The target is a DUF1488 domain-containing protein from Alphaproteobacteria, and the sequence used here may be only one domain of it.

Target sequence: MRLTRGDLLGYDVDRMVVQFTMLHQDRIIQCAISSAAMDALEGGGEVKSDQRVAQFARLRDVIEERTERRFFENVPTTDRPVILRSNDFYGLGTVRARPLHD

Starting binder, a 92-residue minibinder: NELLEALEEAYEKGELSFDFMKDADNELEYLMDKIKDEKAKFEYDDLLFKFNSAMYKAVKALQSGDKRAYRRYYRKAKRILKEMLEIVKKSQ

Backbone model:
Amino acid sequence: MRLTRGDLLGYDVDRMVVQFTMLHQDRIIQCAISSAAMDALEGGGEVKSDQRVAQFARLRDVIEERTERRFFENVPTTDRPVILRSNDFYGLGTVRARPLHD
Amino acid sequence: NELLEALEEAYEKGELSFDFMKDADNELEYLMDKIKDEKAKFEYDDLLFKFNSAMYKAVKALQSGDKRAYRRYYRKAKRILKEMLEIVKKSQ
Repeated sequence: MRLTRGDLLGYDVDRMVVQFTMLHQDRIIQCAISSAAMDALEGGGEVKSDQRVAQFARLRDVIEERTERRFFENVPTTDRPVILRSNDFYGLGTVRARPLHD
Repeated sequence: NELLEALEEAYEKGELSFDFMKDADNELEYLMDKIKDEKAKFEYDDLLFKFNSAMYKAVKALQSGDKRAYRRYYRKAKRILKEMLEIVKKSQ
């Protein structure tokens, strides 16, 4: 991988993301993945806020692989984190989260 | 727009919740597929962070009985939501 693993920073409850870092040539890349994206990727039931870090750890290799692809897909935005959302995993057969009740 | 109406209704009933935040976030992430311009997607993504942060603060204020903060953070969240929905509308 052209990015290397950084730190797992934790679950940010008010933004509903797990924050983590990766390294690119000694530069720290701020990253996040939404709880919605992790649920879509894993396909499981209800995951509580205190379980989000463990959920990330289960999915970490897949999350980091997608983070690398996302980082190199666009013109770099030097002061913005790489944020993974549920649509970063669409097309792999993952069921999308439904909107509010029909 | 259904999400905006749902937010307004939940606010008026004093029923904003973390479950509502989760459902709103899922809907707003679903809508990202309709945004084709990459600069617009980055703007929307940044607004989604700010929306979720304002919503969290509104729910916390409601739970603590702080009605002024509840109204203030609701108004901020609603303003951000309107900006996000406008981006989606302009992007087709």

Every structure and every effect described below is computed, the effects resting on how a structure prediction model scores the interface; nothing has been measured.

The first round makes a single substitution in the starting design, K60R. If tested, it should come out level with the current lead, so the prediction gives no reason to adopt it, and the starting design stays in place. Residue 60 lies on the third helix of the binder, and neither the original lysine nor the new arginine keeps a lasting contact with the target. The substitution also preserves the positive charge. The one recorded change is elsewhere: the binder's Asp33, on helix 2, now rests against Tyr90 in a loop of the target. The likeliest reading is that a like-for-like exchange away from the interface has little to act on.

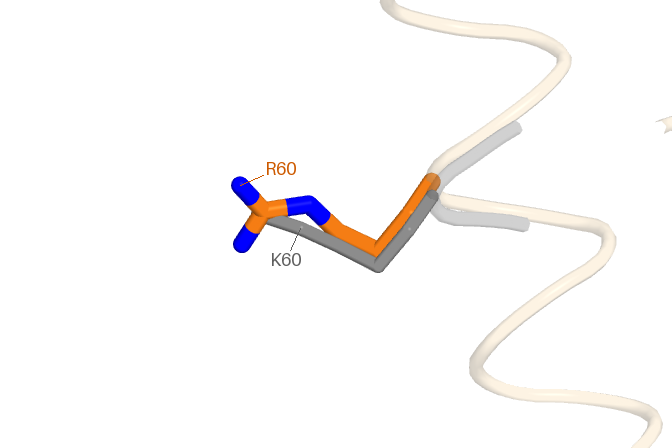
Close-up of K60R, with the old side chain in gray and the new one in orange; no target residue is close enough to be drawn. In every panel, a dashed line is a polar contact in that particular model; the description keeps to bonds found in a majority of the models.

In the second round, the substitution is F42N. For this variant, predicted binding to the target is much higher than for the current lead, and F42N is carried forward. Position 42 is on helix 3, where the original phenylalanine lies against Arg80, a loop residue of the target. Asparagine keeps that contact with a smaller, polar side chain. Nearby, the binder's Asp46 gains a salt bridge with the same arginine, while Asp33 gives up its hydrogen bond to the target's Asn87. A plausible reason for the gain is that a polar residue suits the surroundings of a charged arginine better than a large nonpolar ring does, and the new salt bridge is consistent with that.

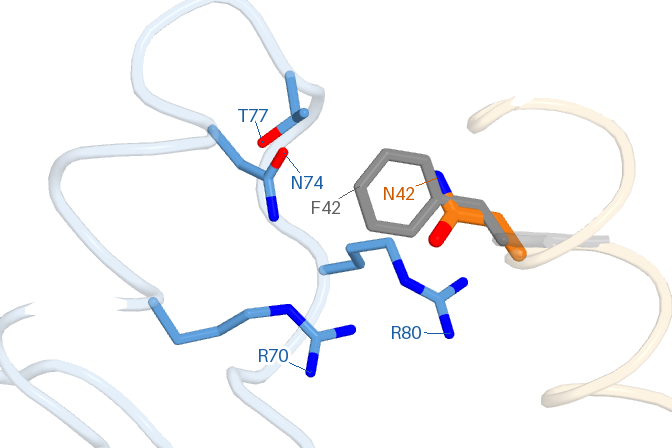
Close-up of F42N with the target residues Arg70, Asn74, Thr77 and Arg80.

The next round combines M21S/E27G/Y30K/N42D. For binding to the target, this set is predicted to be strongly harmful, and none of it is kept. Three of the positions are on helix 2. Met21 sits against the target's Met16, a strand residue, and serine leaves only a trace of that contact. Residue 27 has no lasting contact with the target before or after. Tyr30 grazes Ser86, whereas Lys30 grazes Tyr90. On helix 3, Asp42 still lies against Arg80 and adds a salt bridge to it. The contacts therefore do not account for so large a predicted drop, since the clearest change among them is a gain. Glycine is known to loosen helices, so E27G may contribute, but nothing here separates the four.

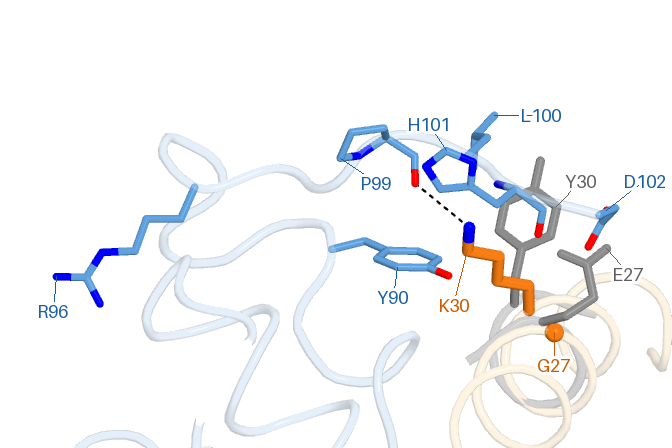
Close-up of Y30K and E27G with the target residues Tyr90, Arg96, Pro99, Leu100, His101 and Asp102.

The fourth round returns to a single substitution, F49L. This variant is predicted to lose a great deal of affinity for the target, and Phe49 stays in the current lead. Residue 49 is on helix 3. Its phenylalanine ring reaches three target residues: Arg15 in a loop, and Val17 and Ile83 in strands. Leucine still touches Arg15 and Ile83 but no longer Val17, and the modelled binder shifts on the target. Both side chains are nonpolar, so loss of hydrophobic character cannot be the explanation. The inference is that the smaller leucine, lacking the aromatic ring, does not fill this site. Because the substitution is made alone, the predicted loss belongs to it.

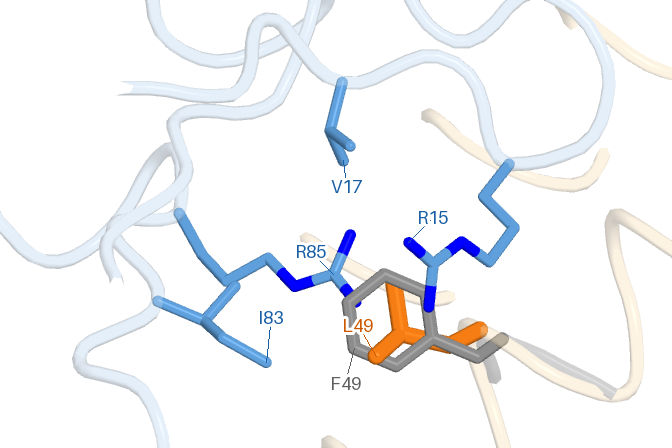
Close-up of F49L with the target residues Arg15, Val17, Ile83 and Arg85.

The round after that tests K22F/Y30F/N42M/Y56F. In the prediction the variant behaves as a badly compromised binder, and the current lead is unchanged. In that lead, Lys22 and Tyr30 on helix 2 make only passing contact with the target, the lysine near Met16 and Glu46 and the tyrosine near Ser86. The two helix 3 positions are more engaged, Asn42 against Arg80 and Tyr56 against the loop residues Val13 and Asp14. For the variant the model settles on no reliable placement, so there are no new contacts to interpret. All four substitutions make the surface less polar, and N42M puts a nonpolar side chain back beside Arg80, which may be part of the trouble. The share of each remains unknown.

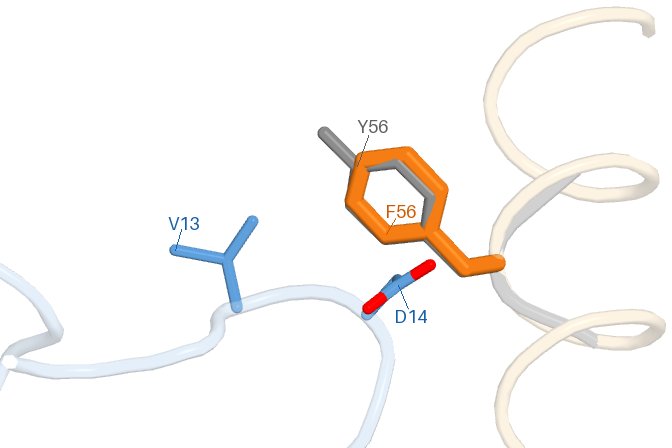
Close-up of Y56F, the variant laid onto the earlier design's pose, with the target residues Val13 and Asp14.

K22F/Y30F/M32F/F49L follows. If tested, this combination should come out far behind the current lead, which is retained. Lys22 and Tyr30 are the same lightly engaged positions as before. Met32, also on helix 2, lies against Arg85, a loop residue of the target, and Phe49 occupies its site between Arg15, Val17 and Ile83. Again the model does not place the variant with any assurance. F49L is already predicted to be very costly by itself, so it could be sufficient to explain the result. The three new phenylalanines cannot be judged from this round; they merely fail to rescue the design.

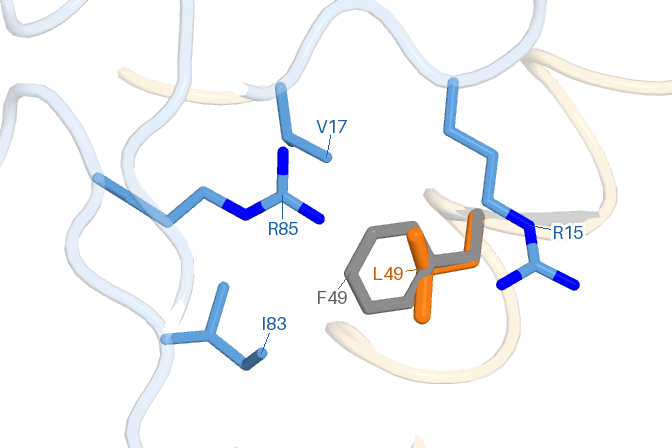
Close-up of F49L, the variant laid onto the earlier design's pose, with the target residues Arg15, Val17, Ile83 and Arg85.

The seventh round applies E29I/D33N/D46E/Y56H. Predicted binding to the target is much lower, and the four original residues stay. Glu29, on helix 2, is among the most connected residues of the binder: it forms a salt bridge with the target's Arg85 and hydrogen bonds to Ser34 and Ser86, including one to the backbone of Ser86. Asp33 lightly touches Asn87 and Tyr90, Asp46 holds its salt bridge with Arg80, and Tyr56 lies against Val13 and Asp14. The variant has no dependable modelled pose. One likely contributor is E29I, because isoleucine carries no charge with which to answer Arg85, but the other three substitutions may matter too.

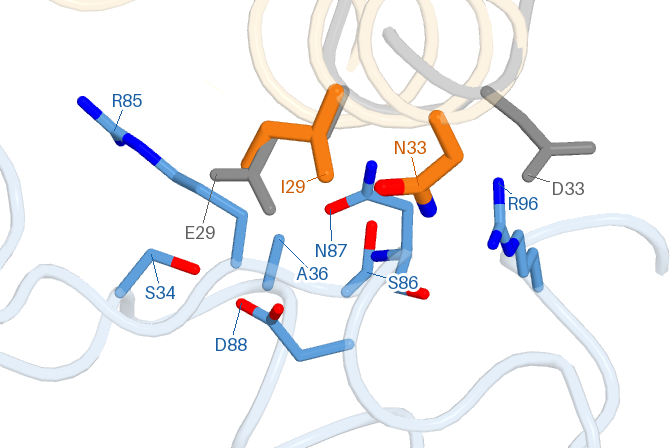
Close-up of E29I and D33N, the variant laid onto the earlier design's pose, with the target residues Ser34, Ala36, Arg85, Ser86, Asn87, Asp88 and Arg96.

Next comes K22F/Y30N/D33E/L48K. For binding to the target, the set is predicted to be severely harmful, and the current lead stands. Lys22, Tyr30 and Asp33 are all on helix 2 and all touch the target only lightly in this lead. Leu48, on helix 3, has the firmer contact, lying against Arg85. Once more the model gives no trustworthy arrangement for the variant. A reasonable suspicion falls on L48K, which brings a positive charge up to an arginine, although the four substitutions are not tested apart.

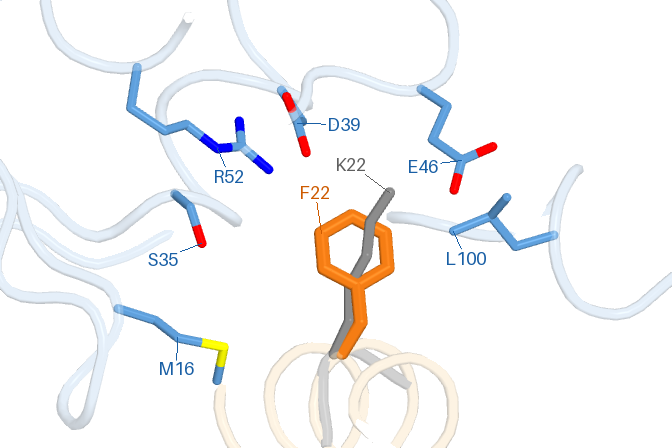
Close-up of K22F, the variant laid onto the earlier design's pose, with the target residues Met16, Ser35, Asp39, Glu46, Arg52 and Leu100.

The ninth round is K22Y/D25H/F49L/V59I. The variant is predicted to lose much of its affinity for the target, and it is not adopted. This time the model does place the binder, so the contacts can be compared. Tyr22 lies against Met16 and forms a hydrogen bond to Asp39, a helix residue of the target, where Lys22 had only brushed Met16 and Glu46. His25 keeps the contact of Asp25 with Met16, and residue 59 has no lasting contact in either form. Asn52, on helix 3, gains a hydrogen bond to the backbone of Arg15. Leu49, however, again misses Val17. Since F49L is predicted to be very costly alone, it probably outweighs the gains, and the result says little against Tyr22.

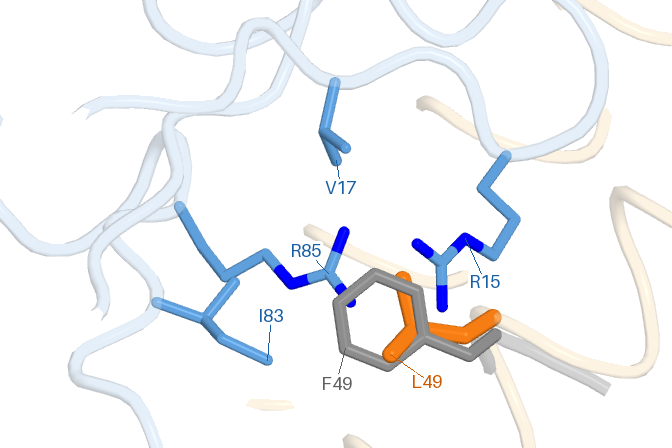
Close-up of F49L with the target residues Arg15, Val17, Ile83 and Arg85.

L48V is tested by itself in the tenth round. In the prediction it behaves as a much poorer binder than the current lead, so Leu48 remains. Valine, like leucine, lies against Arg85. Around it, Glu29 comes to rest on the target's Ala36, Asp45 exchanges its contact with Ile83 for one with Arg85, and Asn52 gains a hydrogen bond to the backbone of Arg15. This list has more gains than losses and does not explain a large predicted drop. Valine is smaller than leucine, so poorer filling of the space is a possible cause, but only a tentative one. What is clear is that the predicted loss follows from this substitution alone.

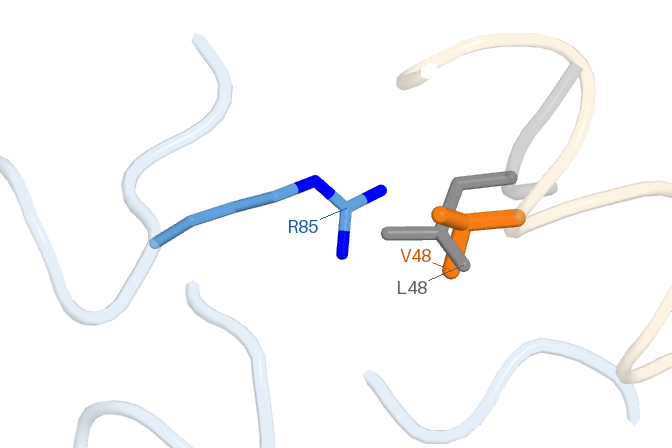
Close-up of L48V with the target residue Arg85.

The eleventh round changes four helix 2 positions, M21S/K22Y/D25S/Y30K. If tested, this variant should come out ahead of the current lead, by a plain margin, and all four substitutions are carried forward. The two serines give up most of the contact that Met21 and Asp25 had with Met16. Tyr22 takes over that ground, lying against Met16, Ser35 and Ala36 and forming a hydrogen bond to Asp39. Lys30, like Tyr30, makes only slight contact, now with Ser86 and Asn87. The unchanged Asn26 now touches Ala36 and forms a hydrogen bond to Ser86, and Asp33 has a hydrogen bond to Asn87 again. Tyrosine offers both an aromatic ring and a polar hydroxyl, which plausibly suits a site containing both Met16 and Asp39. The four arrive together, though, so the gain cannot yet be credited to any one of them.

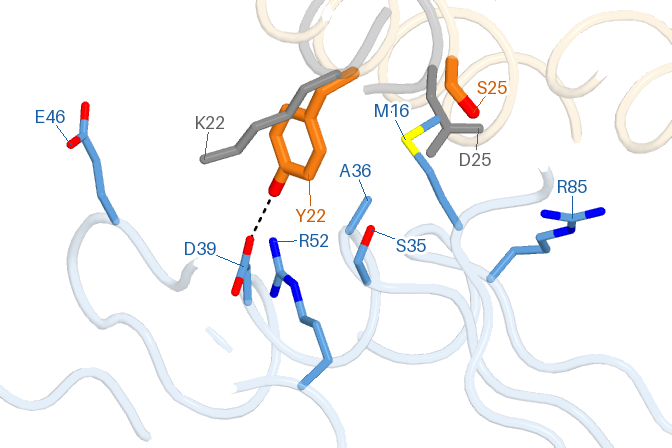
Close-up of K22Y and D25S with the target residues Met16, Ser35, Ala36, Asp39, Glu46, Arg52 and Arg85.

E38H is the substitution in the following round. Predicted binding to the target is steady, and Glu38 is left as it is. This residue, on helix 3, has only a faint contact with Asn74 in a helix of the target, and histidine has no lasting contact there at all. The exchange alters both charge and shape, so the unchanged prediction suggests that the faint contact contributes little.

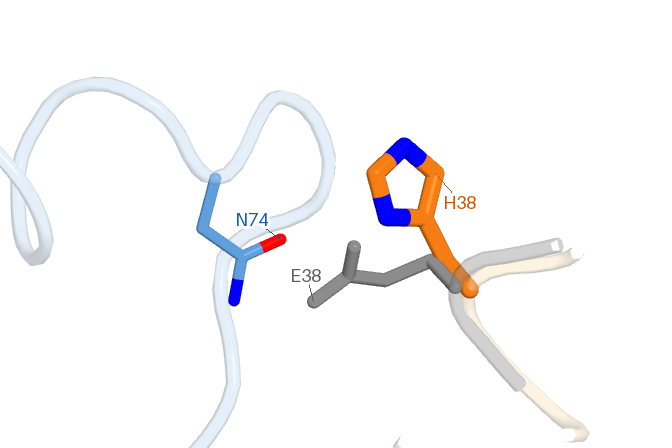
Close-up of E38H with the target residue Asn74.

The thirteenth round takes E38L/N42P/D45E/F49I. For binding to the target, the combination is predicted to be highly damaging, and the current lead is kept. Here Asn42 hydrogen-bonds to Arg80 through its backbone as well as through its side chain, Asp45 forms a salt bridge with Arg85 and touches Ile83, and Phe49 fills its usual site. The model finds no convincing pose for the variant. Proline fits poorly within helices and isoleucine lacks the aromatic ring of phenylalanine, so N42P and F49I are both plausible causes. D45E keeps the negative charge, and its own effect stays hidden.

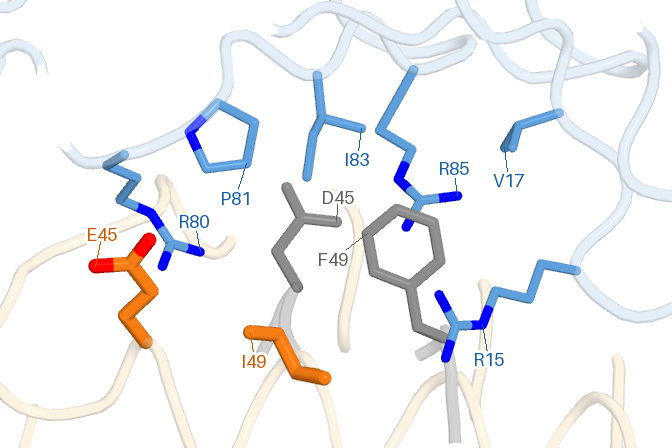
Close-up of F49I and D45E, the variant laid onto the earlier design's pose, with the target residues Arg15, Val17, Arg80, Pro81, Ile83 and Arg85.

In the next round the substitution is E2A. The variant is predicted to keep the affinity of the current lead, which is not replaced. Residue 2 is on helix 1 and has no lasting contact with the target in either form. Removing its negative charge makes no appreciable difference in the prediction, as might be expected so far from the interface.

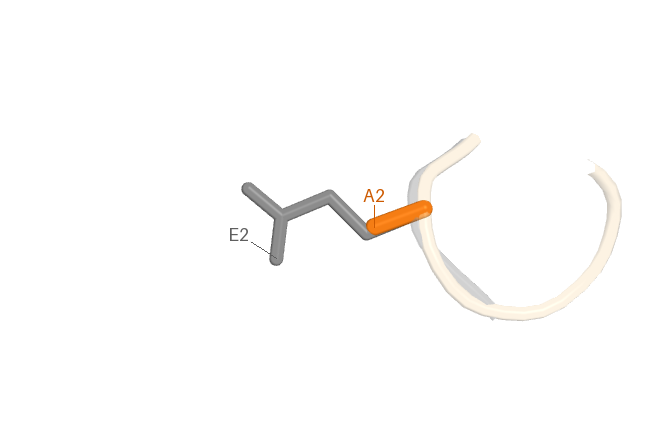
Close-up of E2A; no target residue is close enough to be drawn.

Y22K then puts the starting design's lysine back at position 22 and leaves the rest of the current lead alone. In the prediction it behaves as a plainly weaker binder, and Tyr22 is retained. Lys22 forms a salt bridge with the target's Glu46, but the contacts of the tyrosine with Met16, Ser35, Ala36 and Asp39 all go. So do those of the neighbouring Asn26 with Ala36 and Ser86. The inference is that one salt bridge does not repay the loss of an aromatic, partly polar side chain here. This round also isolates what the eleventh could not: within this background, Tyr22 itself matters to the predicted binding.

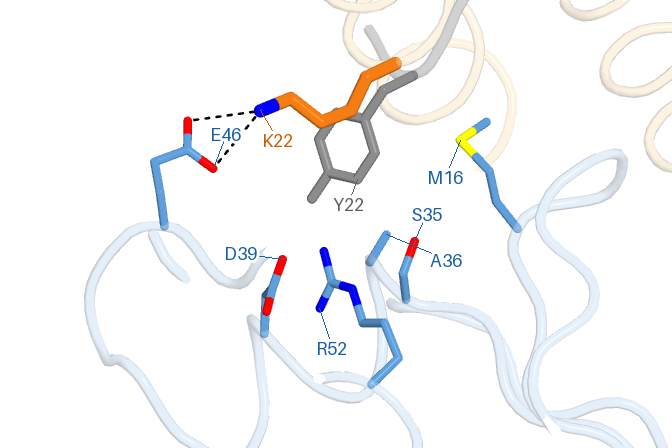
Close-up of Y22K with the target residues Met16, Ser35, Ala36, Asp39, Glu46 and Arg52.

The sixteenth round combines Y22L/N42Q/N52R/S53D. If tested, the variant should come out far behind the current lead, which is unchanged. Besides Tyr22 and Asn42, the set alters two helix 3 residues facing the loop at Asp14 and Arg15. Asn52 touches Arg15 and Met16 and hydrogen-bonds to the backbone of Arg15; Ser53 hydrogen-bonds to Asp14, including a link between the two backbones. The variant is left without a credible pose. N52R sets an arginine near an arginine and S53D an aspartate near an aspartate, so repulsion between like charges is a likely contributor, though not a separable one.

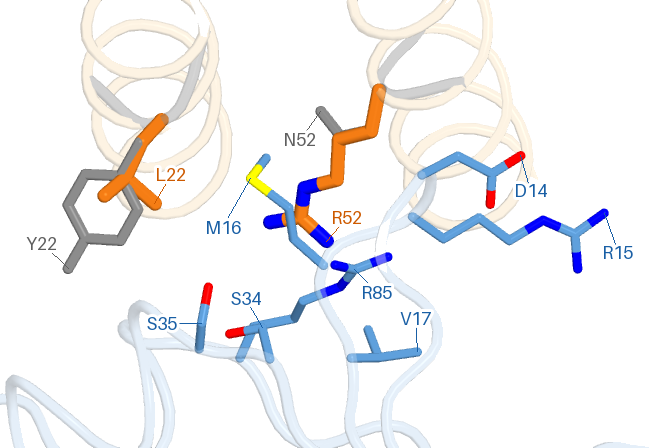
Close-up of N52R and Y22L, the variant laid onto the earlier design's pose, with the target residues Asp14, Arg15, Met16, Val17, Ser34, Ser35 and Arg85.

The best design overall is therefore the one reached in the eleventh round, which differs from the start by M21S/K22Y/D25S/Y30K/F42N. Its predicted binding is far better than that of the starting design, and the model places it with confidence.

Final binder: NELLEALEEAYEKGELSFDFSYDASNELEKLMDKIKDEKAKNEYDDLLFKFNSAMYKAVKALQSGDKRAYRRYYRKAKRILKEMLEIVKKSQ

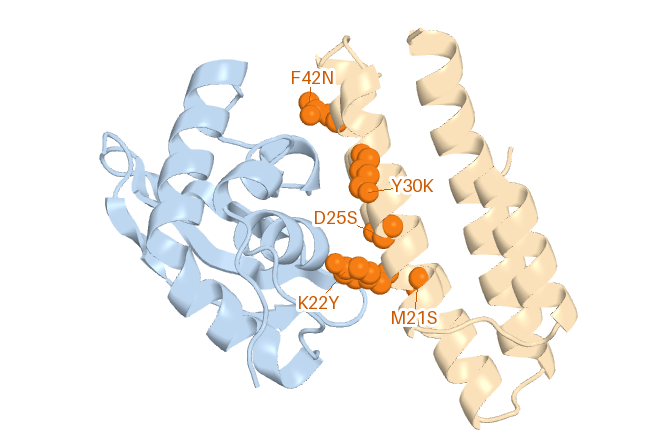
The whole final complex, with the target in pale blue, the binder in pale orange and the side chains that differ from the start as orange spheres.

Taken together, the predictions favor a binder that presents two helices to this target, each with a distinct task. On helix 3, position 49 calls for phenylalanine, set among Arg15, Val17 and Ile83. Leucine is predicted to be very costly there even alone, and isoleucine appears only in a combination that fails. Position 48 favors leucine against Arg85: valine alone is much worse, and lysine, seen only in company, brings an unwelcome positive charge.

The target's Arg80 and Arg85 favor acidic and polar partners. Glu29 and Asp45 form salt bridges with Arg85, and Asp46 does so with Arg80. Replacements at these three positions are tried only within failing sets, so their individual value is inferred from contacts. At position 42, asparagine is clearly preferred to phenylalanine beside Arg80; aspartate, methionine, proline and glutamine are never tested there alone. Near Asp14 and Arg15, the small polar Ser53 and Asn52 supply hydrogen bonds, and matching the charge of either target residue looks unwise. Tyr56 touches the same loop, but its replacements are also untested in isolation.

On helix 2, position 22 favors tyrosine, which meets Met16, Ser35, Ala36 and Asp39; lysine is predicted to be worse, while phenylalanine and leucine occur only in combinations that fail. Asn26 and Asp33 add polar contacts with Ser86 and Asn87. Serines at 21 and 25 and lysine at 30 are compatible with the best design, but their separate effects are unknown. Positions 2, 38 and 60 tolerate the single changes tried, so effort is better spent elsewhere. Above all, the predictions advise against shrinking Phe49 or Leu48, and against bringing further positive charge to the target's arginines.